# Edits to a minibinder against an HTH luxR-type domain-containing protein

The target is a bacterial HTH luxR-type domain-containing protein: MQYKNKLKHINIKNGILLLAEKFNLTLSEKKVIYYIAAGLSVKSCSNLLDRNIKTISTQKRSAYRKMAITTDVELIHLMLTEFSISIEIT

The starting binder is: SKIEEVLKLIETFEEYVEYVINEVKEILEKIPESDEEDRRDVVESGARNIREASRYLLSESAKILQ

Structure prediction before any mutation:
């Protein structure tokens, strides 16, 4: 049986919420990280969210500092690690 | 077991891919059609994110299995 679809828009959103809680991200930072993780550039986030590009960049940088990462690649790796660990333990 | 650990990584990768695909589709519906380059950038960036997740899966699986 396959339940790929049913697995989870909800699971991924919960994973982002878990990251935000673990690293004390603000709501603004969480929203930016949510879209960056899905593939949006800072420019695309700025257009989509109708926010100044400098504001988006600052929020991303602040979130990355809190998560102790510097690159989008590191964000992806962090998400994959945290999802795997969190699901497994509980 | 080590096999179960790798299977869980594969499952996490699958969930991430579904997330990227679904969000790219949602985002594309919100980007004006006149912003063709922005629409292309979203798709290409989503694909690059999936490629990076696949690379991570391969590397971590190799470490687990030795």
């Amino acid at each position: 049986m396959q339940y790929k679809n049913k697995l989870k828009h909800i699971n991924i959103k919960n994973g982002i919420l878990l990251l935000a809680e673990k690293f004390n991200l603000t709501l603004s930072e969480k929203k930016v990280i949510y879209y960056i993780a899905a593939g949006l550039s800072v420019k695309s986030c700025s257009n989509l969210l109708d926010r100044n590009i400098k504001t988006i960049s600052t929020q991303k940088r602040s979130a990355y500092r809190k998560m102790a990462i510097t690159t989008d690649v590191e964000l992806i790796h962090l998400m994959l690690t945290e999802f795997s660990i969190s699901i497994e333990i509980t | 077991s080590k096999i179960e650990e790798v299977l869980k990584l594969i499952e996490t990768f699958e969930e991430y891919v579904e997330y990227v695909i679904n969000e790219v589709k949602e985002i594309l519906e919100k980007i004006p059609e006149s912003d063709e380059e922005d629409r292309r950038d979203v798709v290409e960036s989503g694909a690059r994110n999936i490629r990076e997740a696949s690379r991570y899966l391969l590397s971590e699986s190799a470490k687990i299995l030795q």

All structures and changes in binding here are computed, not measured.

## The surface around target Ala37 and Leu80

Does N49I/Y56L bind worse than the starting design, our first baseline?

Yes, it is predicted to bind worse. On the binder's second helix, Asn49 hydrogen-bonds to the backbone of target Ala37, while Tyr56 rests against target His77 and Leu80 and bonds to Thr81. Both replacements lack hydrogen-bonding side chains, but the mutant cannot be placed reliably, and neither edit can be blamed alone.

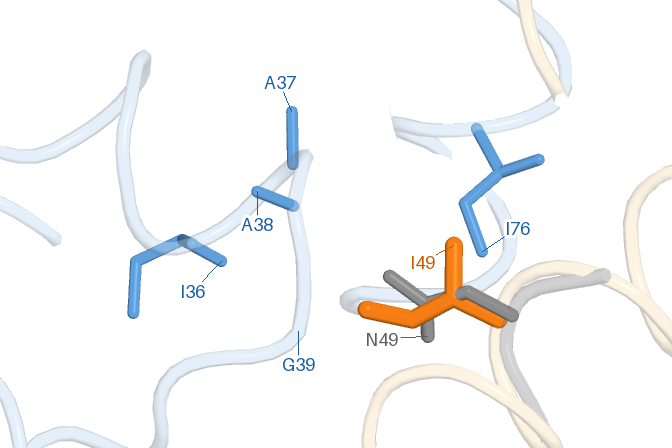
N49I overlaid on the baseline pose, with the old side chain gray, the new one orange, and target residues, including Ala37 and Ile76, blue. Only one of the repeated predictions is pictured each time, with dashes for its possible hydrogen bonds; the text follows the consensus of the predictions, so the two can differ.

Does Y16K raise, lower or preserve binding?

It lowers predicted binding. Tyr16, on the binder's first helix, lies against target Ile76, Met79 and Leu80 and hydrogen-bonds to the Ala37 backbone. Lysine's placement is uncertain, but its charge probably suits this greasy patch poorly.

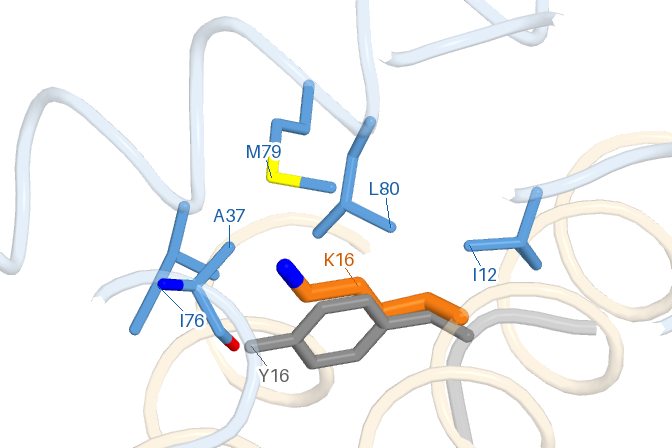
Y16K overlaid on the baseline pose, with target Ala37, Met79 and Leu80.

## The second helix and target Ala37 to Asn47

Is binding enhanced by D38S?

No, it is essentially unaltered in the prediction. Binder Asp38 forms a salt bridge with target Lys43, whereas serine only grazes target Asn47. Binder Lys30 gains a hydrogen bond to target Tyr35, so the bridge may be dispensable or compensated for.

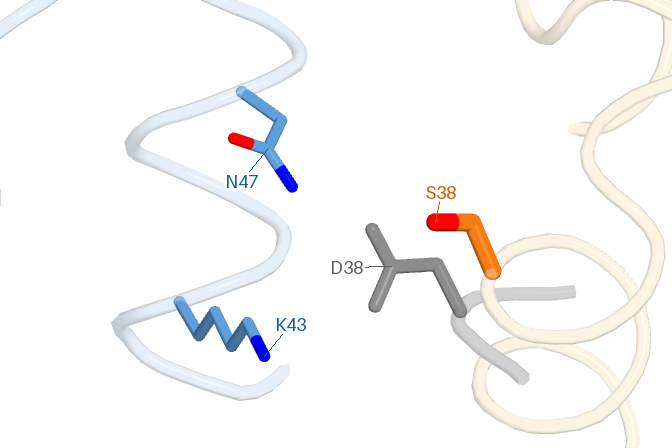
D38S with target Lys43 and Asn47.

Is N49H a gain-of-affinity edit?

No, computed affinity is about the same. Histidine keeps the bond to target Ala37 and the contact with Ile76, but the binder shifts. Its Tyr16 and Tyr19 lose their bonds to the target backbone and Thr12 leaves target Leu80, while Lys30 gains a bond to target Tyr35.

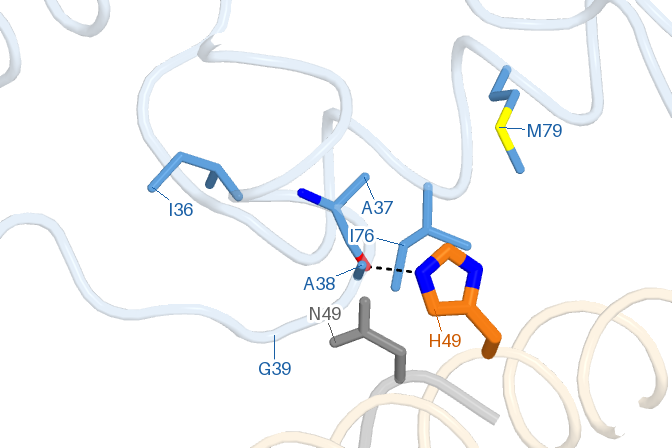
N49H with target Ala37, Gly39 and Ile76.

So if I introduce D38L, does binding go down?

No, predicted binding holds steady. Leucine trades the salt bridge for contact with target Ser44, to which binder Asp41 now hydrogen-bonds. Since serine is tolerated too, position 38 appears not to need a charge.

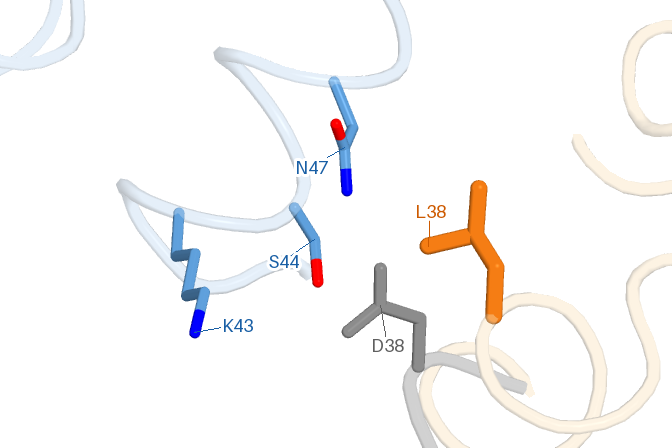
D38L with target Lys43, Ser44 and Asn47.

## The faces and edges of both helices

Is K30R/A53P a worse binder than the baseline?

Yes, it is expected to bind worse. Binder Lys30 leans on target Leu48, and binder Ala53 skims target Ile76 and Leu80. No dependable arrangement emerges for the mutant. Proline may disrupt the second helix, though its effect cannot be separated from arginine's.

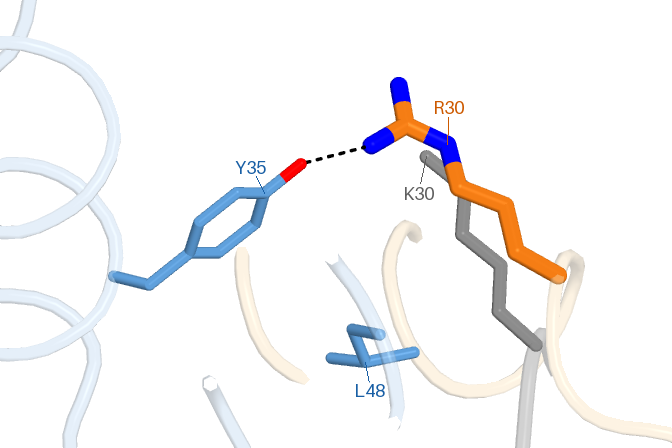
K30R with target Tyr35 and Leu48.

Does Y19L strengthen, weaken or preserve binding?

It weakens modelled binding. Binder Tyr19 sits among target Ile12, Tyr34, Ala37 and Ala38, bonding to the Tyr34 backbone. Leucine's contacts are unresolved, but it plausibly covers this surface less well than a broad ring.

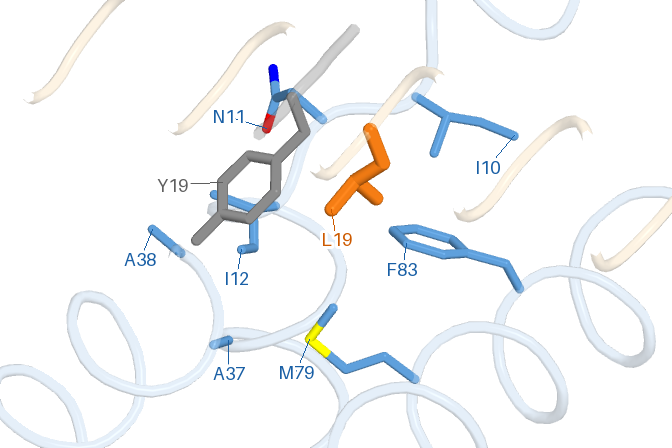
Y19L with target Ile12, Ala37 and Ala38.

Does E18R enhance binding?

No, predicted binding is essentially unchanged. Neither glutamate nor arginine at this first-helix position keeps hold of the target, which probably explains why reversing the charge matters so little.

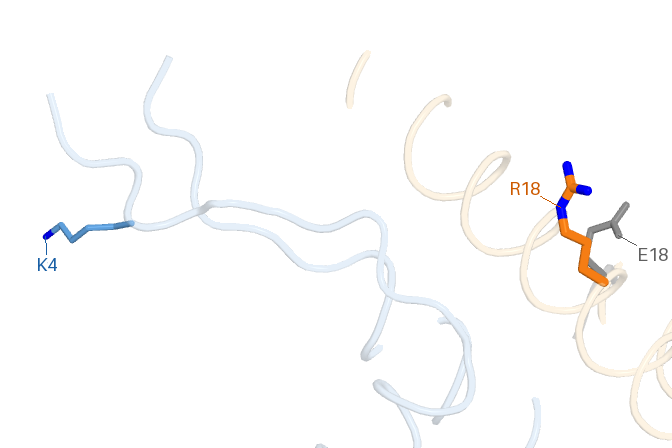
E18R with target Lys4.

Does A53I bring a gain in affinity?

No, it reduces predicted affinity. Binder Ala53 only brushes target Ile76 and Leu80, and the isoleucine mutant has no trustworthy fit. The gap may be too narrow for a branched side chain, despite its hydrophobic lining.

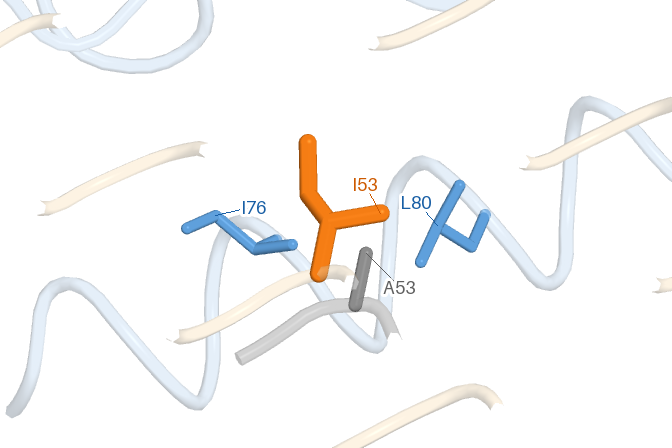
A53I with target Ile76 and Leu80.

If I introduce E15G, does binding drop?

No, it holds steady in the model. Binder Glu15 has only glancing contact with target Leu7 and Ile87, as glycine does with Ile12. New polar links, from binder Glu14 to target Lys8 and binder Asp41 to target Ser41 and Ser44, bring no net benefit.

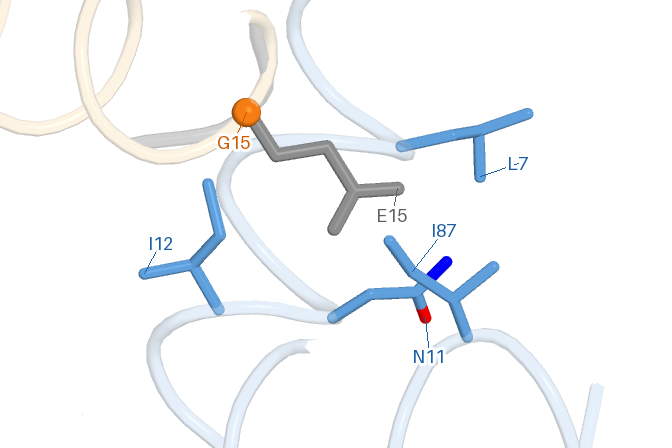
E15G with target Leu7, Ile12 and Ile87.

Is the binder worse after L9S?

No, it is predicted to bind about the same. Neither side chain at this first-helix position engages the target consistently, so there seems little to lose. The starting design remains the baseline.

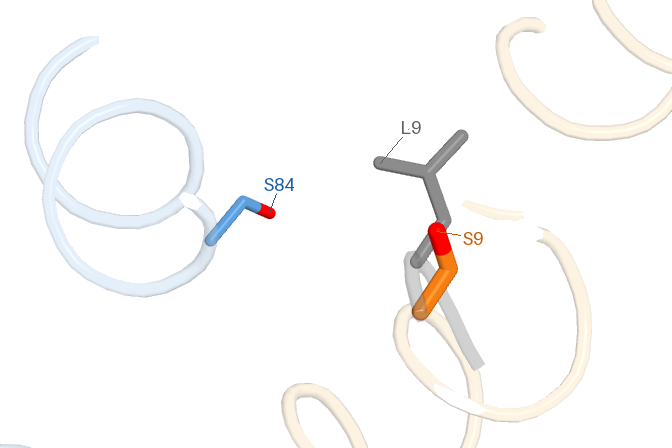
L9S with target Ser84.

## The patches around target Ala38 and His77

Does Y19F/Y56I raise, lower or preserve binding?

It raises predicted binding greatly, and this mutant becomes the baseline. Binder Phe19 gives up tyrosine's hydrogen bond but keeps its packing partners and adds target Lys13 and Ile16. Binder Ile56 loses the bond to target Thr81, retains His77 and Leu80, and adds Ile76. Binder Glu60 now bonds to target His77 and touches Thr81. Nonpolar fit seems to outweigh the lost hydroxyls, although each edit's share is unknown.

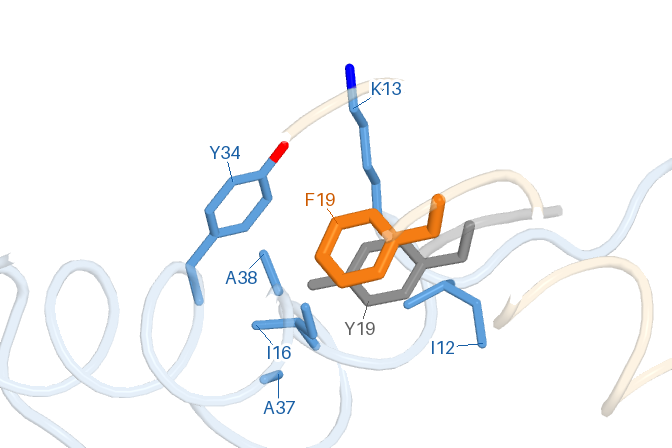
Y19F with target Ile12, Lys13, Ile16 and Tyr34.

Is binding enhanced by V20F?

No, it is sharply diminished in the prediction. Binder Val20 sits against target Ala38, and with phenylalanine no convincing complex is found. The helices probably approach too closely here to admit a ring.

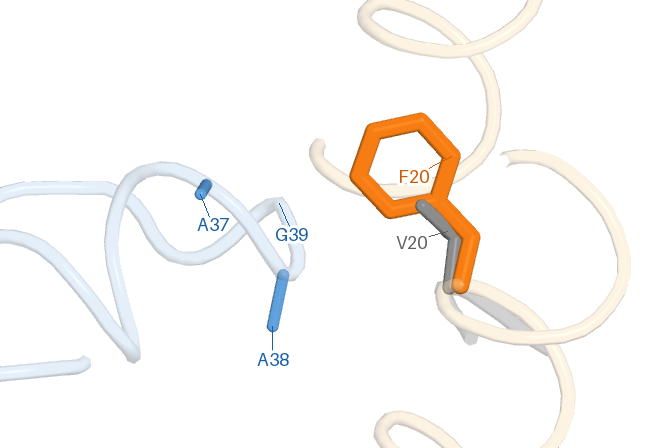
V20F with target Ala37, Ala38 and Gly39.

Is F19M/E60F a gain-of-affinity mutant?

No, computed affinity falls steeply, and the binder changes position. Its Met19 leaves the site Phe19 occupies and just reaches target Thr81. Its Phe60 meets target Ala37, Asp72 and Ile76 in place of His77, and Asn49 loses its bond to target Ala37. Either edit could drive the rearrangement.

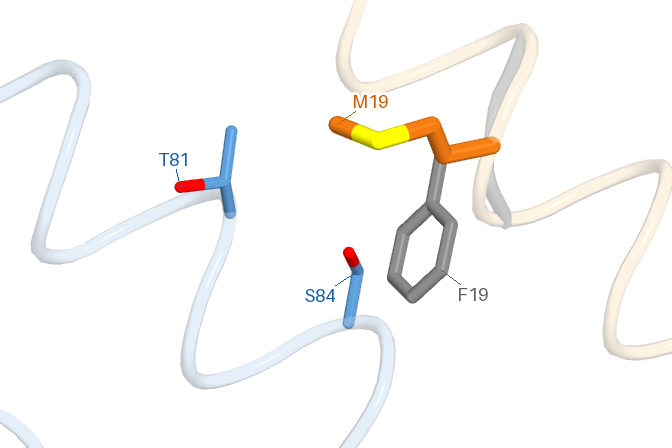
F19M with target Thr81 and Ser84, the old binder overlaid on the new pose.

## The surroundings of target Leu80 and Gly39

So if I introduce T12F/Y16I, does binding go down?

Yes, predicted binding drops a long way, and the mutant's position is unclear. In the baseline, binder Thr12 and Tyr16 both touch target Leu80. Isoleucine cannot supply tyrosine's bond to target Ala37, and phenylalanine may crowd the site, but the two effects are entangled.

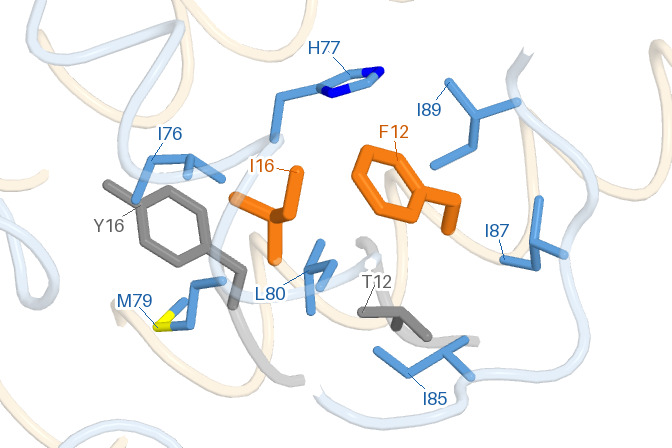
T12F/Y16I with target Ile76, Met79, Leu80 and Ile87.

Does F13H/E60H bind worse than the baseline?

Yes, it is predicted to bind far worse. Binder His13 grazes target Leu80 as phenylalanine does, and binder His60 keeps the bond to target His77, losing only the Thr81 contact. These small differences do not explain so large a fall.

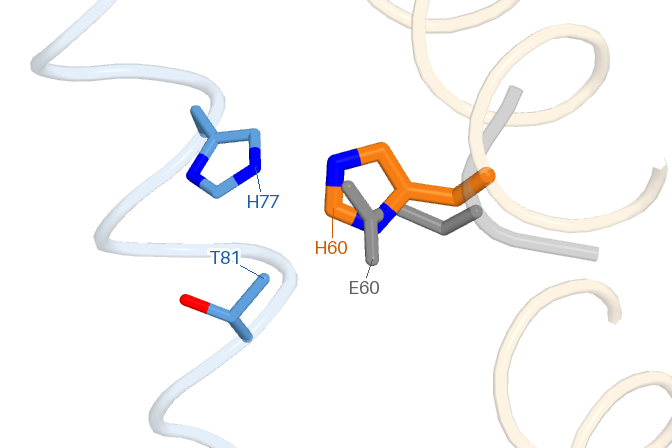
E60H with target His77 and Thr81.

Does T12V raise binding, lower it or leave it alone?

It raises modelled binding and joins the baseline. Swapping threonine's hydroxyl for a methyl extends contact from target Leu80 to Phe83, Ser84 and Ile87, a largely hydrophobic patch that probably prefers valine. Binder Tyr16 loses touch with Leu80, while binder Glu4, Leu7 and Lys8 gain contacts with target Ile89, Tyr3 and Ile87, respectively.

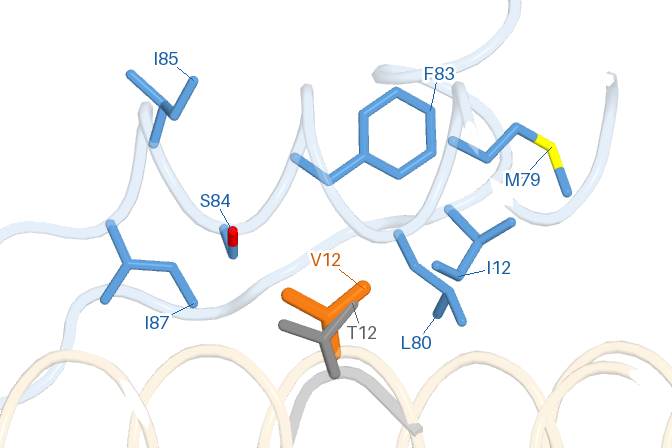
T12V with target Leu80, Phe83, Ser84 and Ile87.

Is binding enhanced by S45G?

Yes, predicted binding is enhanced, and the edit is carried forward. In this baseline binder Ser45 only skims target Gly39, and so does glycine. Binder Ile27 gains contact with target Leu48, while the recent Glu4 and Leu7 contacts lapse. Removing the side chain may let the helices settle differently, but the local contacts offer no clear cause.

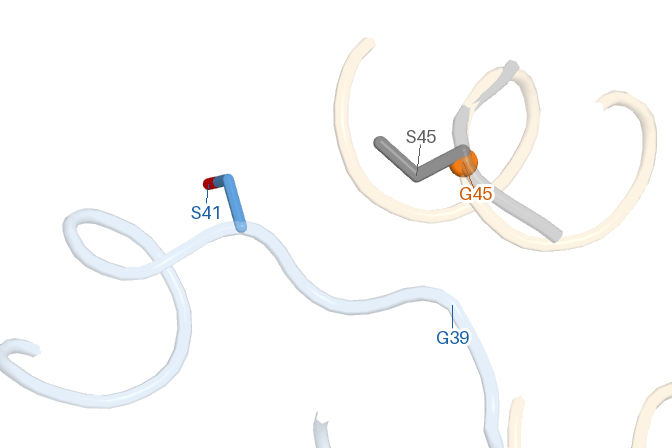
S45G with target Gly39 and Ser41.

Is V12E a gain-of-affinity edit?

No, it reduces expected affinity. Glutamate keeps contact with target Leu80 and Phe83 but loses Ser84 and Ile87, as do binder Lys8 and Leu9 between them. Binder Tyr16 regains target Ile76 and Leu80, which apparently cannot offset placing a charge against nonpolar residues.

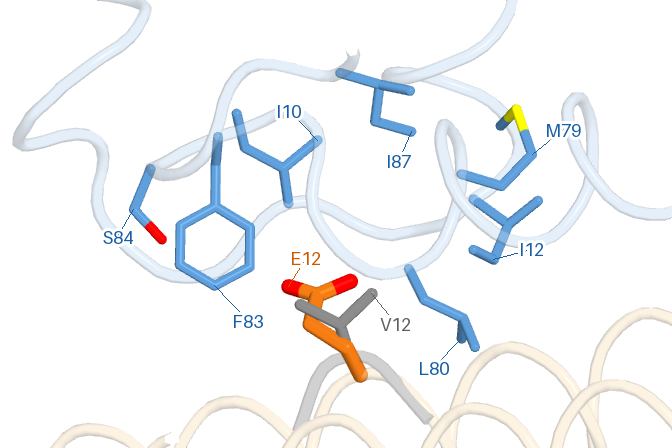
V12E with target Leu80, Phe83, Ser84 and Ile87.

## The interface as a whole

The best design carries T12V/Y19F/S45G/Y56I and is predicted to bind far better than the start, with a confidently modelled interface: SKIEEVLKLIEVFEEYVEFVINEVKEILEKIPESDEEDRRDVVEGGARNIREASRILLSESAKILQ

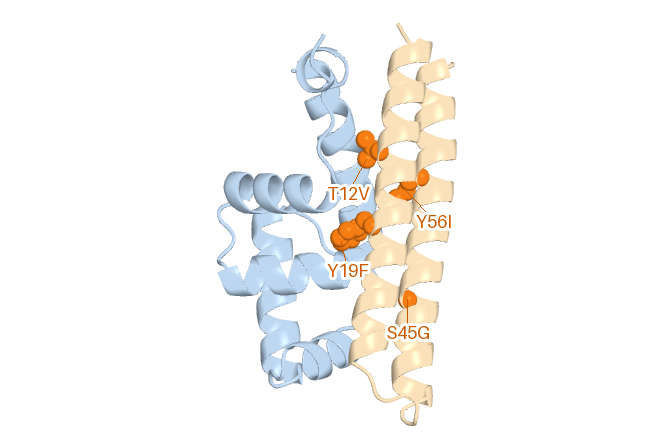
The final complex, with the target pale blue, the binder pale orange, and side chains that differ from the start as orange spheres.

What does this target want from a binder?

The predictions favor hydrophobic side chains of the right size. On the binder's first helix, that means compact Val12 against target Leu80, Phe83 and Ile87, the Phe19 ring between target Ile12 and Tyr34, and small Val20 against target Ala38. On the second, they favor Ile56 against target Ile76, His77 and Leu80, a benefit seen only together with Phe19, and minimal bulk at Gly45 and Ala53.

Binder Tyr16 and Asn49 supply hydrogen bonds to the target backbone at Ala37, with histidine tolerated at 49. Binder Glu23 and Glu60 add bonds to target Tyr34 and His77, though neither is edited alone. Binder positions 9, 15, 18 and 38 tolerate the edits tried.

The predictions argue against glutamate at binder position 12, lysine at 16, leucine in place of the ring at 19, and added bulk at 20 or 53. Proline at 53 and the other paired edits that fare badly also call for caution, though their individual effects are unknown.